The target is an RNA-binding protein from Bacteroidota, possibly a single domain of it.

Target sequence: MKSKIRKFEPQSVSKVLDEIIQSKALNNGITNARINELWFKLMGNNIFNYTEKISLKGKTLFVSLNNAALREELNYGKERIKKMINDQLGKETIGKVVLC

Starting minibinder sequence: SELVDEIKGVLIRTIVDLLDLLEFIEREERSGEPLDEAEKEFHLRKLEINQRRMERALERARGSDDPEVKAYARLLRRLRKLNREIIRYLRSR

Folding the sequences together gives this model.
Amino acid sequence: MKSKIRKFEPQSVSKVLDEIIQSKALNNGITNARINELWFKLMGNNIFNYTEKISLKGKTLFVSLNNAALREELNYGKERIKKMINDQLGKETIGKVVLC
Amino acid sequence: SELVDEIKGVLIRTIVDLLDLLEFIEREERSGEPLDEAEKEFHLRKLEINQRRMERALERARGSDDPEVKAYARLLRRLRKLNREIIRYLRSR
Repeated sequence: MKSKIRKFEPQSVSKVLDEIIQSKALNNGITNARINELWFKLMGNNIFNYTEKISLKGKTLFVSLNNAALREELNYGKERIKKMINDQLGKETIGKVVLC
Repeated sequence: SELVDEIKGVLIRTIVDLLDLLEFIEREERSGEPLDEAEKEFHLRKLEINQRRMERALERARGSDDPEVKAYARLLRRLRKLNREIIRYLRSR
């Protein structure tokens, strides 16, 4: 472990993190936190300001918005949203997006 | 328990921030450009905040006999060590 850190290789750090992240509860929490940050990054401050809550349950991403017009607009593009987030995660983490 | 939830929260935040750092480093390596100093400092600040949070959480866990607290504290000590080594790496660049 020390020699991997001294040489600093991203895959070596990732392996150490994987060894620490063995419980399903931690893995789910990490995925939820990553999706929250991706939502902000991809949608921007304006949409983030209207976003009340984001959670992934199973493969369904629930996004609570406090603006009905924005909810309708984003609902039109939810397949694109799903694709953008899954592309950033590098796998098909999200199967469905629900705007509520 | 509240302490277990705190330890899990610090674990999750630190791991996510480290994964973001790895993406940043890989992106800079692909571009061939030097690491942007402002973006590097942004990542470093997050890791330093998380280091202090981990240290505080471990101090609160020190007197606990709860096996679940002990198990998560063991994971937190491993992550704290890794996070500290990465902070040193970033500061040397």

All structures and binding outcomes described here are predicted by computation rather than measured in a laboratory.

The first trial, Glu85→Asp in the binder, scores about level with the starting design, which remains the reference, meaning the best design so far and the one on which each new replacement is made. Position 85 lies in the binder's third helix, and neither side chain keeps a steady contact with the target. Aspartate retains the negative charge and is one methylene shorter, so the target probably sees little difference.

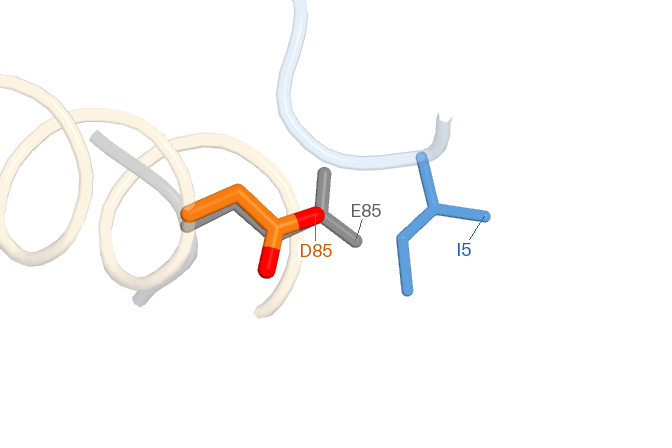
Glu85→Asp near target Ile5, with the old side chain in gray, the new one in orange and the target in blue. Dashes in these pictures mark polar contacts in a single prediction; some don't hold up in repeat predictions, and the text doesn't count them.

Ile15→Leu + Leu19→Tyr, both in the binder's first helix, scores below the reference and is dropped. In the reference, binder Ile15 rests against target Ile21 and Ile30, and binder Leu19 against target Leu17. The variant cannot be placed on the target with confidence, so its contacts are unknown. Moving a branch point and adding a large aromatic ring could each disturb the fit between these aliphatic surfaces, and the trial does not separate the two effects.

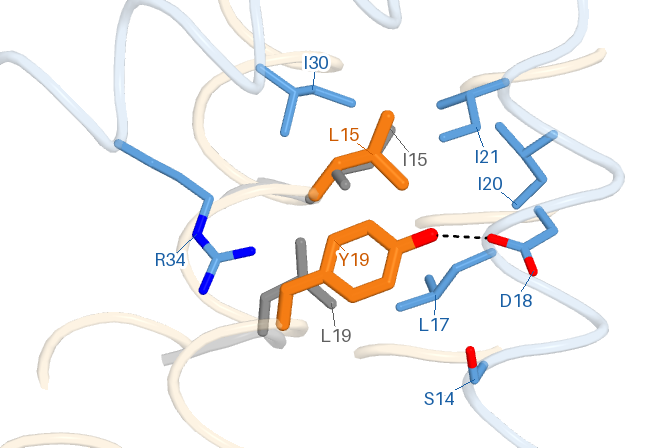
Ile15→Leu + Leu19→Tyr among target residues including Leu17, Ile21, Ile30 and Arg34.

With Glu26→Thr + Glu85→Ser, the design scores about the same as the reference, and neither replacement is kept. Binder Glu26, in the first helix, lies against target Pro10, a contact the shorter threonine does not maintain. Position 85 has no steady partner before or after. Elsewhere, binder Asp17 is no longer close to the like-charged target Glu37. These changes may each be minor, or they may offset one another.

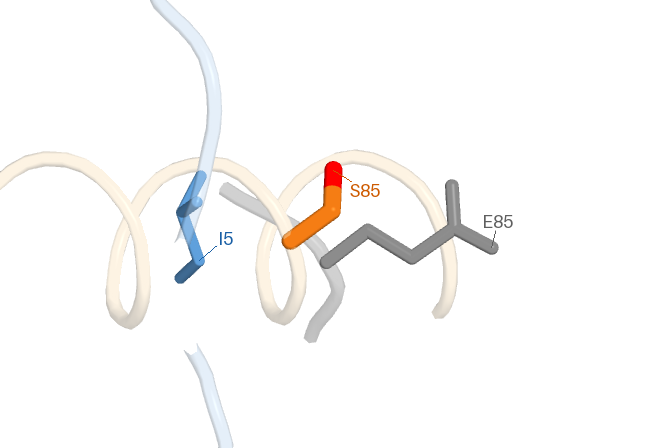
Glu85→Ser, shown with target Ile5.

Tyr89→Asp, late in the third helix, also scores on a par with the reference and is not adopted. The binder's tyrosine leans on target Phe8, while the aspartate touches both Phe8 and target Lys7. In addition, binder Leu22 reaches Phe8, and binder Arg93 forms a hydrogen bond to that residue's backbone. An aromatic ring thus seems dispensable at position 89, perhaps because the new contacts make up for it.

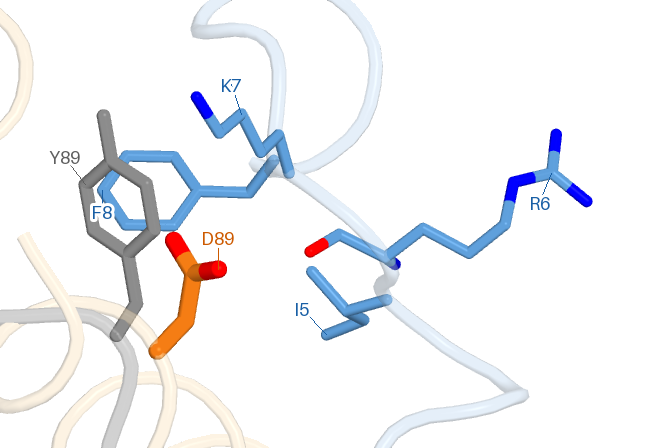
Tyr89→Asp beside target Ile5, Arg6, Lys7 and Phe8.

The next trial, Leu75→Lys in the third helix, scores above the reference and takes its place. Binder Leu75 makes a nonpolar contact with target Ile20. Lysine keeps that contact, extends to target Leu26 and donates a hydrogen bond to the backbone of Ile20. The likely explanation is that lysine does two jobs here: its long hydrocarbon stem covers hydrophobic side chains, while its amino group satisfies a backbone carbonyl, which a leucine side chain cannot do. Lys75 is carried forward.

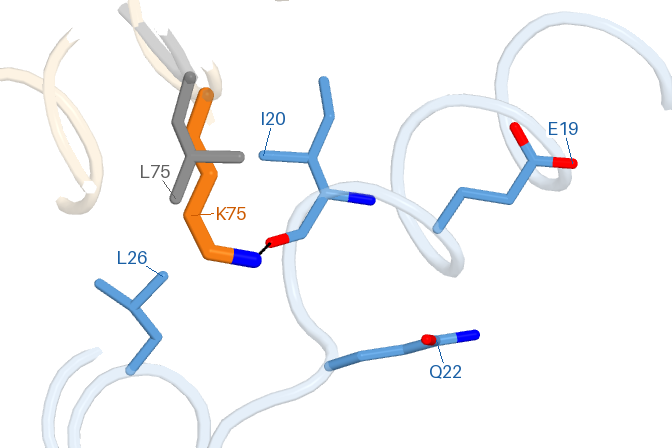
Leu75→Lys with target Glu19, Ile20, Gln22 and Leu26.

Val16→Asp + Asp20→Tyr scores far below the new reference and is discarded. Both positions are in the first helix, where binder Val16 sits against target Ile30 and Arg34, and binder Asp20 lies near the like charge of target Glu37. No reliable binding arrangement emerges for the variant. Pressing a carboxylate against Ile30 would plausibly be costly, since the charge must shed water, but a bulky tyrosine at position 20 could also interfere. Neither can be singled out.

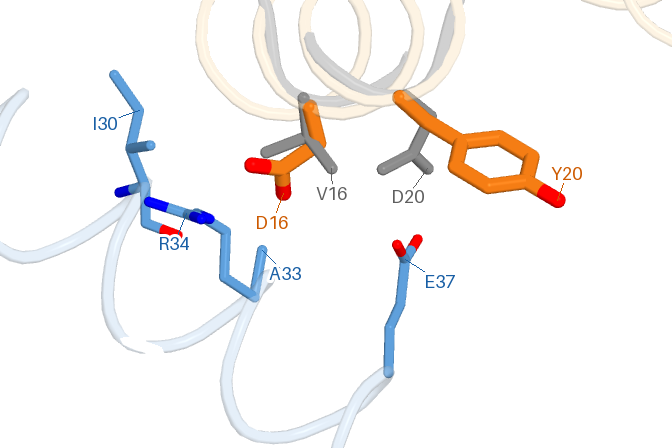
Val16→Asp + Asp20→Tyr laid onto the earlier design's pose, with target Ile30, Ala33, Arg34 and Glu37.

The single replacement Leu11→Asp likewise scores far below the reference, so leucine stays. Binder Leu11, in the first helix, meets target Leu26, the same side chain that binder Lys75 reaches from the third helix. With aspartate, the position of the binder on the target becomes uncertain. The probable cause is that a short, charged side chain removes hydrophobic packing and brings a charge to a nonpolar patch. Aspartate is also less favorable in a helix than leucine.

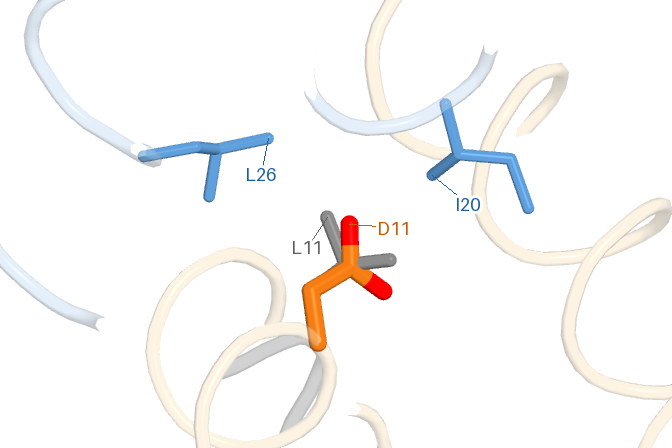
Leu11→Asp superimposed on the earlier design's pose, near target Ile20 and Leu26.

When Leu22→His is tried, further along the first helix, the design scores below the reference and is set aside. Binder Leu22 spans target Phe8, Pro10 and Val13, where a target loop runs into a helix. Histidine retains only Pro10. The lost contacts alone need not account for the result; a flat, rigid, polar ring may simply be hard to accommodate in this corner.

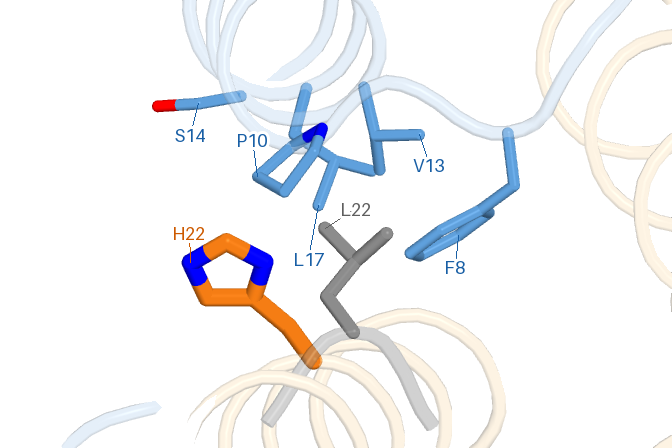
Leu22→His facing target Phe8, Pro10, Val13, Ser14 and Leu17.

Leu19→Ile + Ile86→Gly scores above the reference, and both replacements are carried forward. In the first helix, binder Leu19 rests on target Leu17, whereas isoleucine only grazes target Leu17, Ile30 and Arg34. In the third helix, binder Ile86 contacts target Phe8 and Val13, whereas glycine just brushes Phe8. Meanwhile, binder Leu21 comes to lie against Phe8. The lighter contacts at the replaced positions do not explain the gain. Removing bulk might let Phe8 settle differently between the binder's helices, but the credit belongs to the pair.

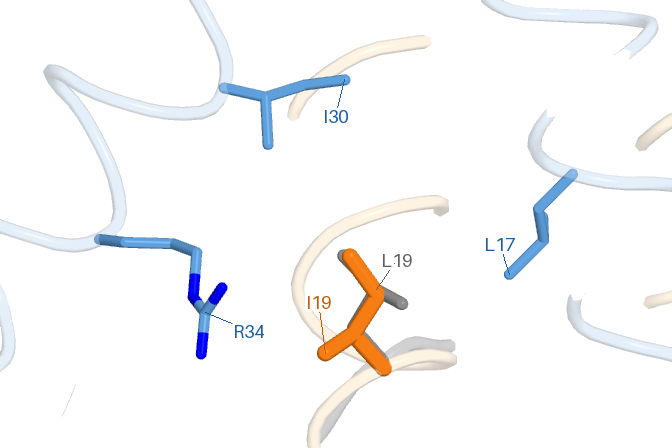
Leu19→Ile with target Leu17, Ile30 and Arg34.

Against this reference, Glu85→Asp + Arg93→Asn scores about even and is not retained. Binder Glu85 now touches target Phe8, and aspartate does the same. Position 93, at the binder's C-terminal tip, has no lasting contact as either arginine or asparagine. Binder Leu22 picks up target Ser14, with no evident benefit. A conservative exchange together with a change at a free end apparently leaves the interface much as it is.

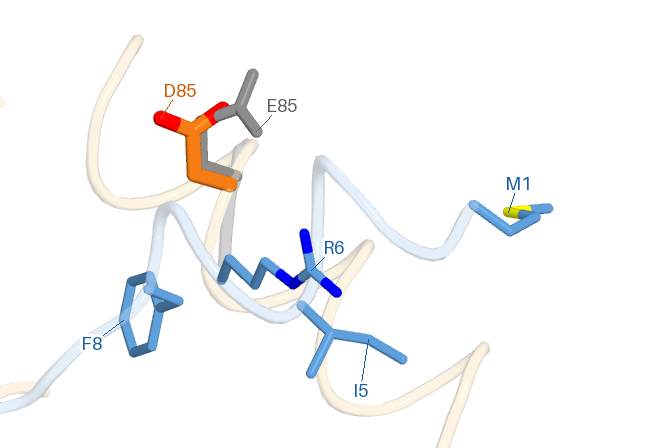
Glu85→Asp near target Met1, Ile5, Arg6 and Phe8.

Leu22→Lys scores roughly level with the reference, which keeps its leucine. Like histidine, lysine holds on to target Pro10 and gives up target Phe8 and Val13, so the contacts do not explain why the two fare differently. A flexible lysine may be able to turn its charge toward water where a histidine ring fits awkwardly. The two trials also start from different references, which could matter.

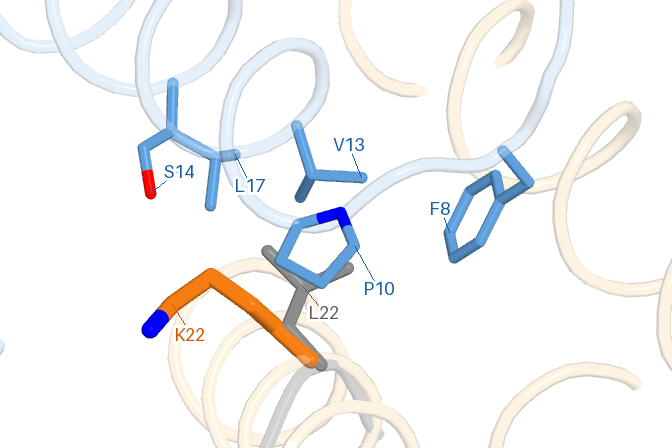
Leu22→Lys alongside target Phe8, Pro10, Val13, Ser14 and Leu17.

For Glu85→Asp + Arg88→Glu, both in the third helix, the result is a near tie, and the reference stands. Binder Asp85 keeps the contact that glutamate makes with target Phe8 and adds packing and a salt bridge with target Lys7. Binder Arg88 has no steady partner, but Glu88 also pairs with Lys7. Although the charges are complementary, salt bridges at the edge of an interface often add little, because water competes for them and flexible side chains must be held still. That may be the case here.

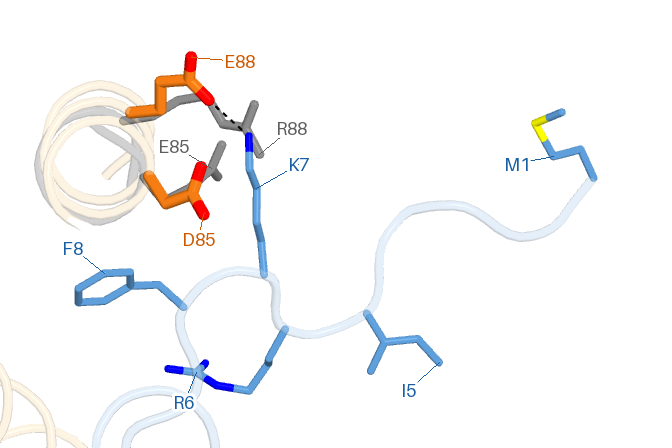
Glu85→Asp + Arg88→Glu with target residues including Arg6, Lys7 and Phe8.

Glu2→Arg + Arg88→Glu scores much like the reference and is not kept either. Binder position 2, at the start of the first helix, makes no steady target contact with either charge. Binder Glu88 again forms the salt bridge to target Lys7 that arginine cannot. Seeing this bridge in two different combinations without a gain suggests that it contributes little to predicted binding.

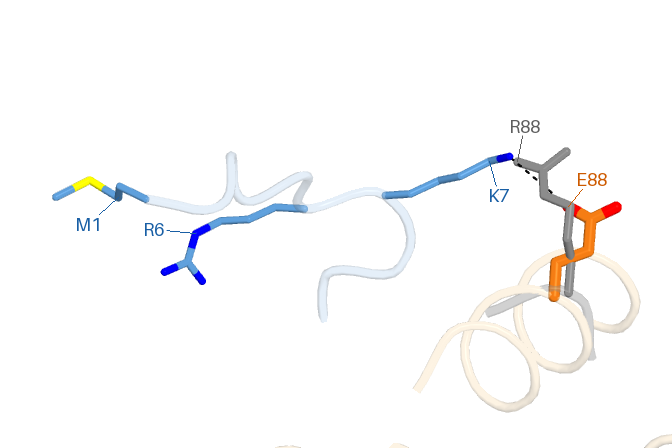
Arg88→Glu near target Met1, Arg6 and Lys7.

The trial of Glu85→Asp + Arg88→Gln scores neither clearly above nor clearly below the reference, which is unchanged. Binder Asp85 preserves the contact with target Phe8 and this time pairs with target Arg6. Binder Gln88, like the arginine it replaces, finds no steady partner. That Asp85 takes different partners in different variants hints at loose, interchangeable ion pairs with this basic stretch of the target.

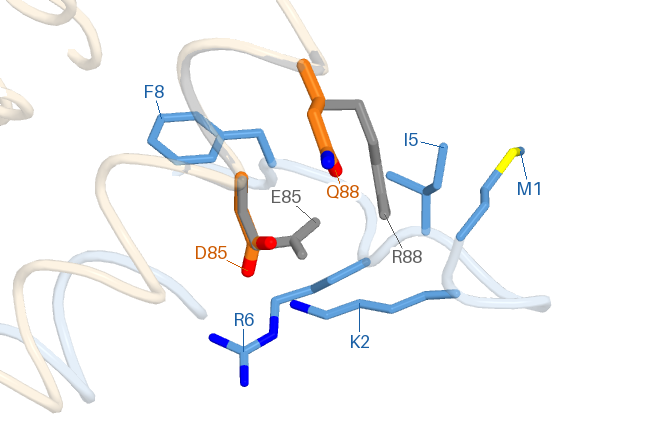
Glu85→Asp + Arg88→Gln with target Met1, Lys2, Ile5, Arg6 and Phe8.

Back in the first helix, Arg13→Met + Leu21→Val scores about the same as the reference and is left behind. Methionine gives up the salt bridge between binder Arg13 and target Glu37, and the shorter valine only skims target Phe8, which binder Leu21 contacts more fully. Since the design tolerates both losses at once, neither interaction appears essential in this setting.

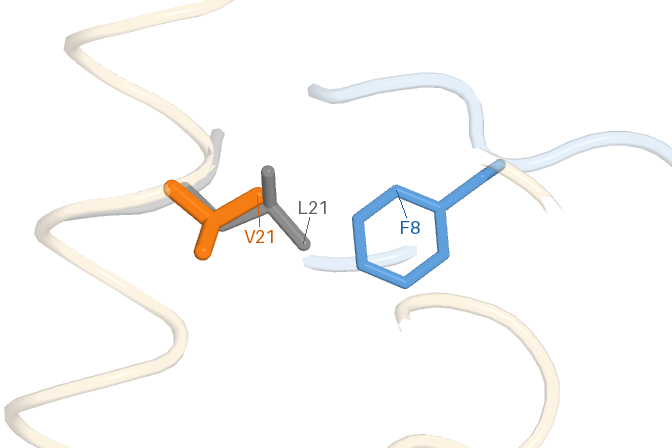
Leu21→Val next to target Phe8.

Asp20→Asn + Glu29→Gln, which turns two acids of the first helix into amides, scores above the reference and replaces it. Binder Asp20 holds a negative charge close to target Glu37, while asparagine, nearly the same in shape, forms a hydrogen bond to it. Binder Glu29 lightly touches target Pro10, and glutamine lightly touches target Glu9 and Pro10. Binder Leu22 also gains a contact with target Ser14. Exchanging repulsion for a hydrogen bond is a plausible reason for the improvement, but removing a charge near Glu9 could help as well, and neither replacement is tested alone.

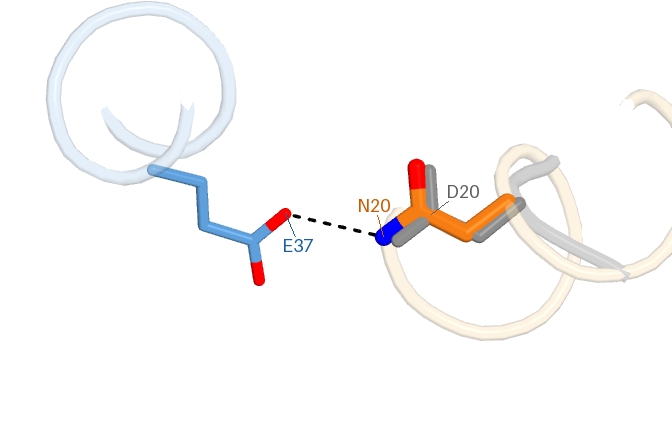
Asp20→Asn with target Glu37.

This last design is the best overall. It carries Leu19→Ile + Asp20→Asn + Glu29→Gln + Leu75→Lys + Ile86→Gly, scores far above the starting design and has a confidently predicted interface.

Final minibinder sequence: SELVDEIKGVLIRTIVDLINLLEFIEREQRSGEPLDEAEKEFHLRKLEINQRRMERALERARGSDDPEVKAYARKLRRLRKLNREGIRYLRSR

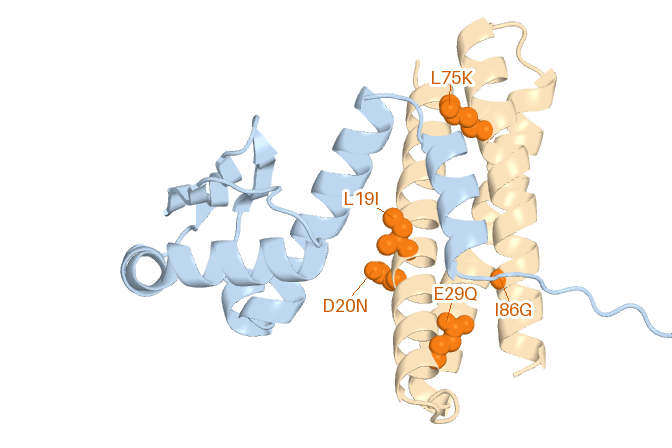
The whole final complex, with the target in pale blue, the binder in pale orange and the side chains that differ from the start as orange spheres.

Against this target, the predictions favor a largely hydrophobic face built from the binder's first and third helices. Binder Leu11, Ile12 and Tyr72 gather around target Leu26. Binder Ile15, Val16 and Leu18 together cover target Leu17, Ile21 and Ile30, while binder Leu79 meets target Ile20 and binder Leu82 spans target Phe8, Val13, Val16 and Leu17. Binder Leu21, Leu22, Ile25 and Tyr89 also surround Phe8, although this end tolerates more change. Several of these positions are never varied, so their roles rest on the modelled structure alone. Isoleucine at position 19, which ends up against target Arg34, is favored in combination with glycine at 86.

Around that face, the predictions favor polar side chains matched to their surroundings. The clearest case is lysine at binder position 75, which combines nonpolar packing with a hydrogen bond to the backbone of target Ile20. Neutral amides at 20 and 29, taken together, are preferred over acids near target Glu37 and Glu9. Binder Arg13, Glu23 and Arg78 form modelled salt bridges with target Glu37, Arg34 and Glu19, respectively, though the first seems dispensable, and extra bridges to target Arg6 or Lys7 bring no clear gain. What the predictions disfavor most is aspartate at binder position 11 and the combination of aspartate at 16 with tyrosine at 20, followed by histidine at 22 and the combination of leucine at 15 with tyrosine at 19. The pattern suggests keeping acids and bulky rings away from positions where aliphatic side chains already fit.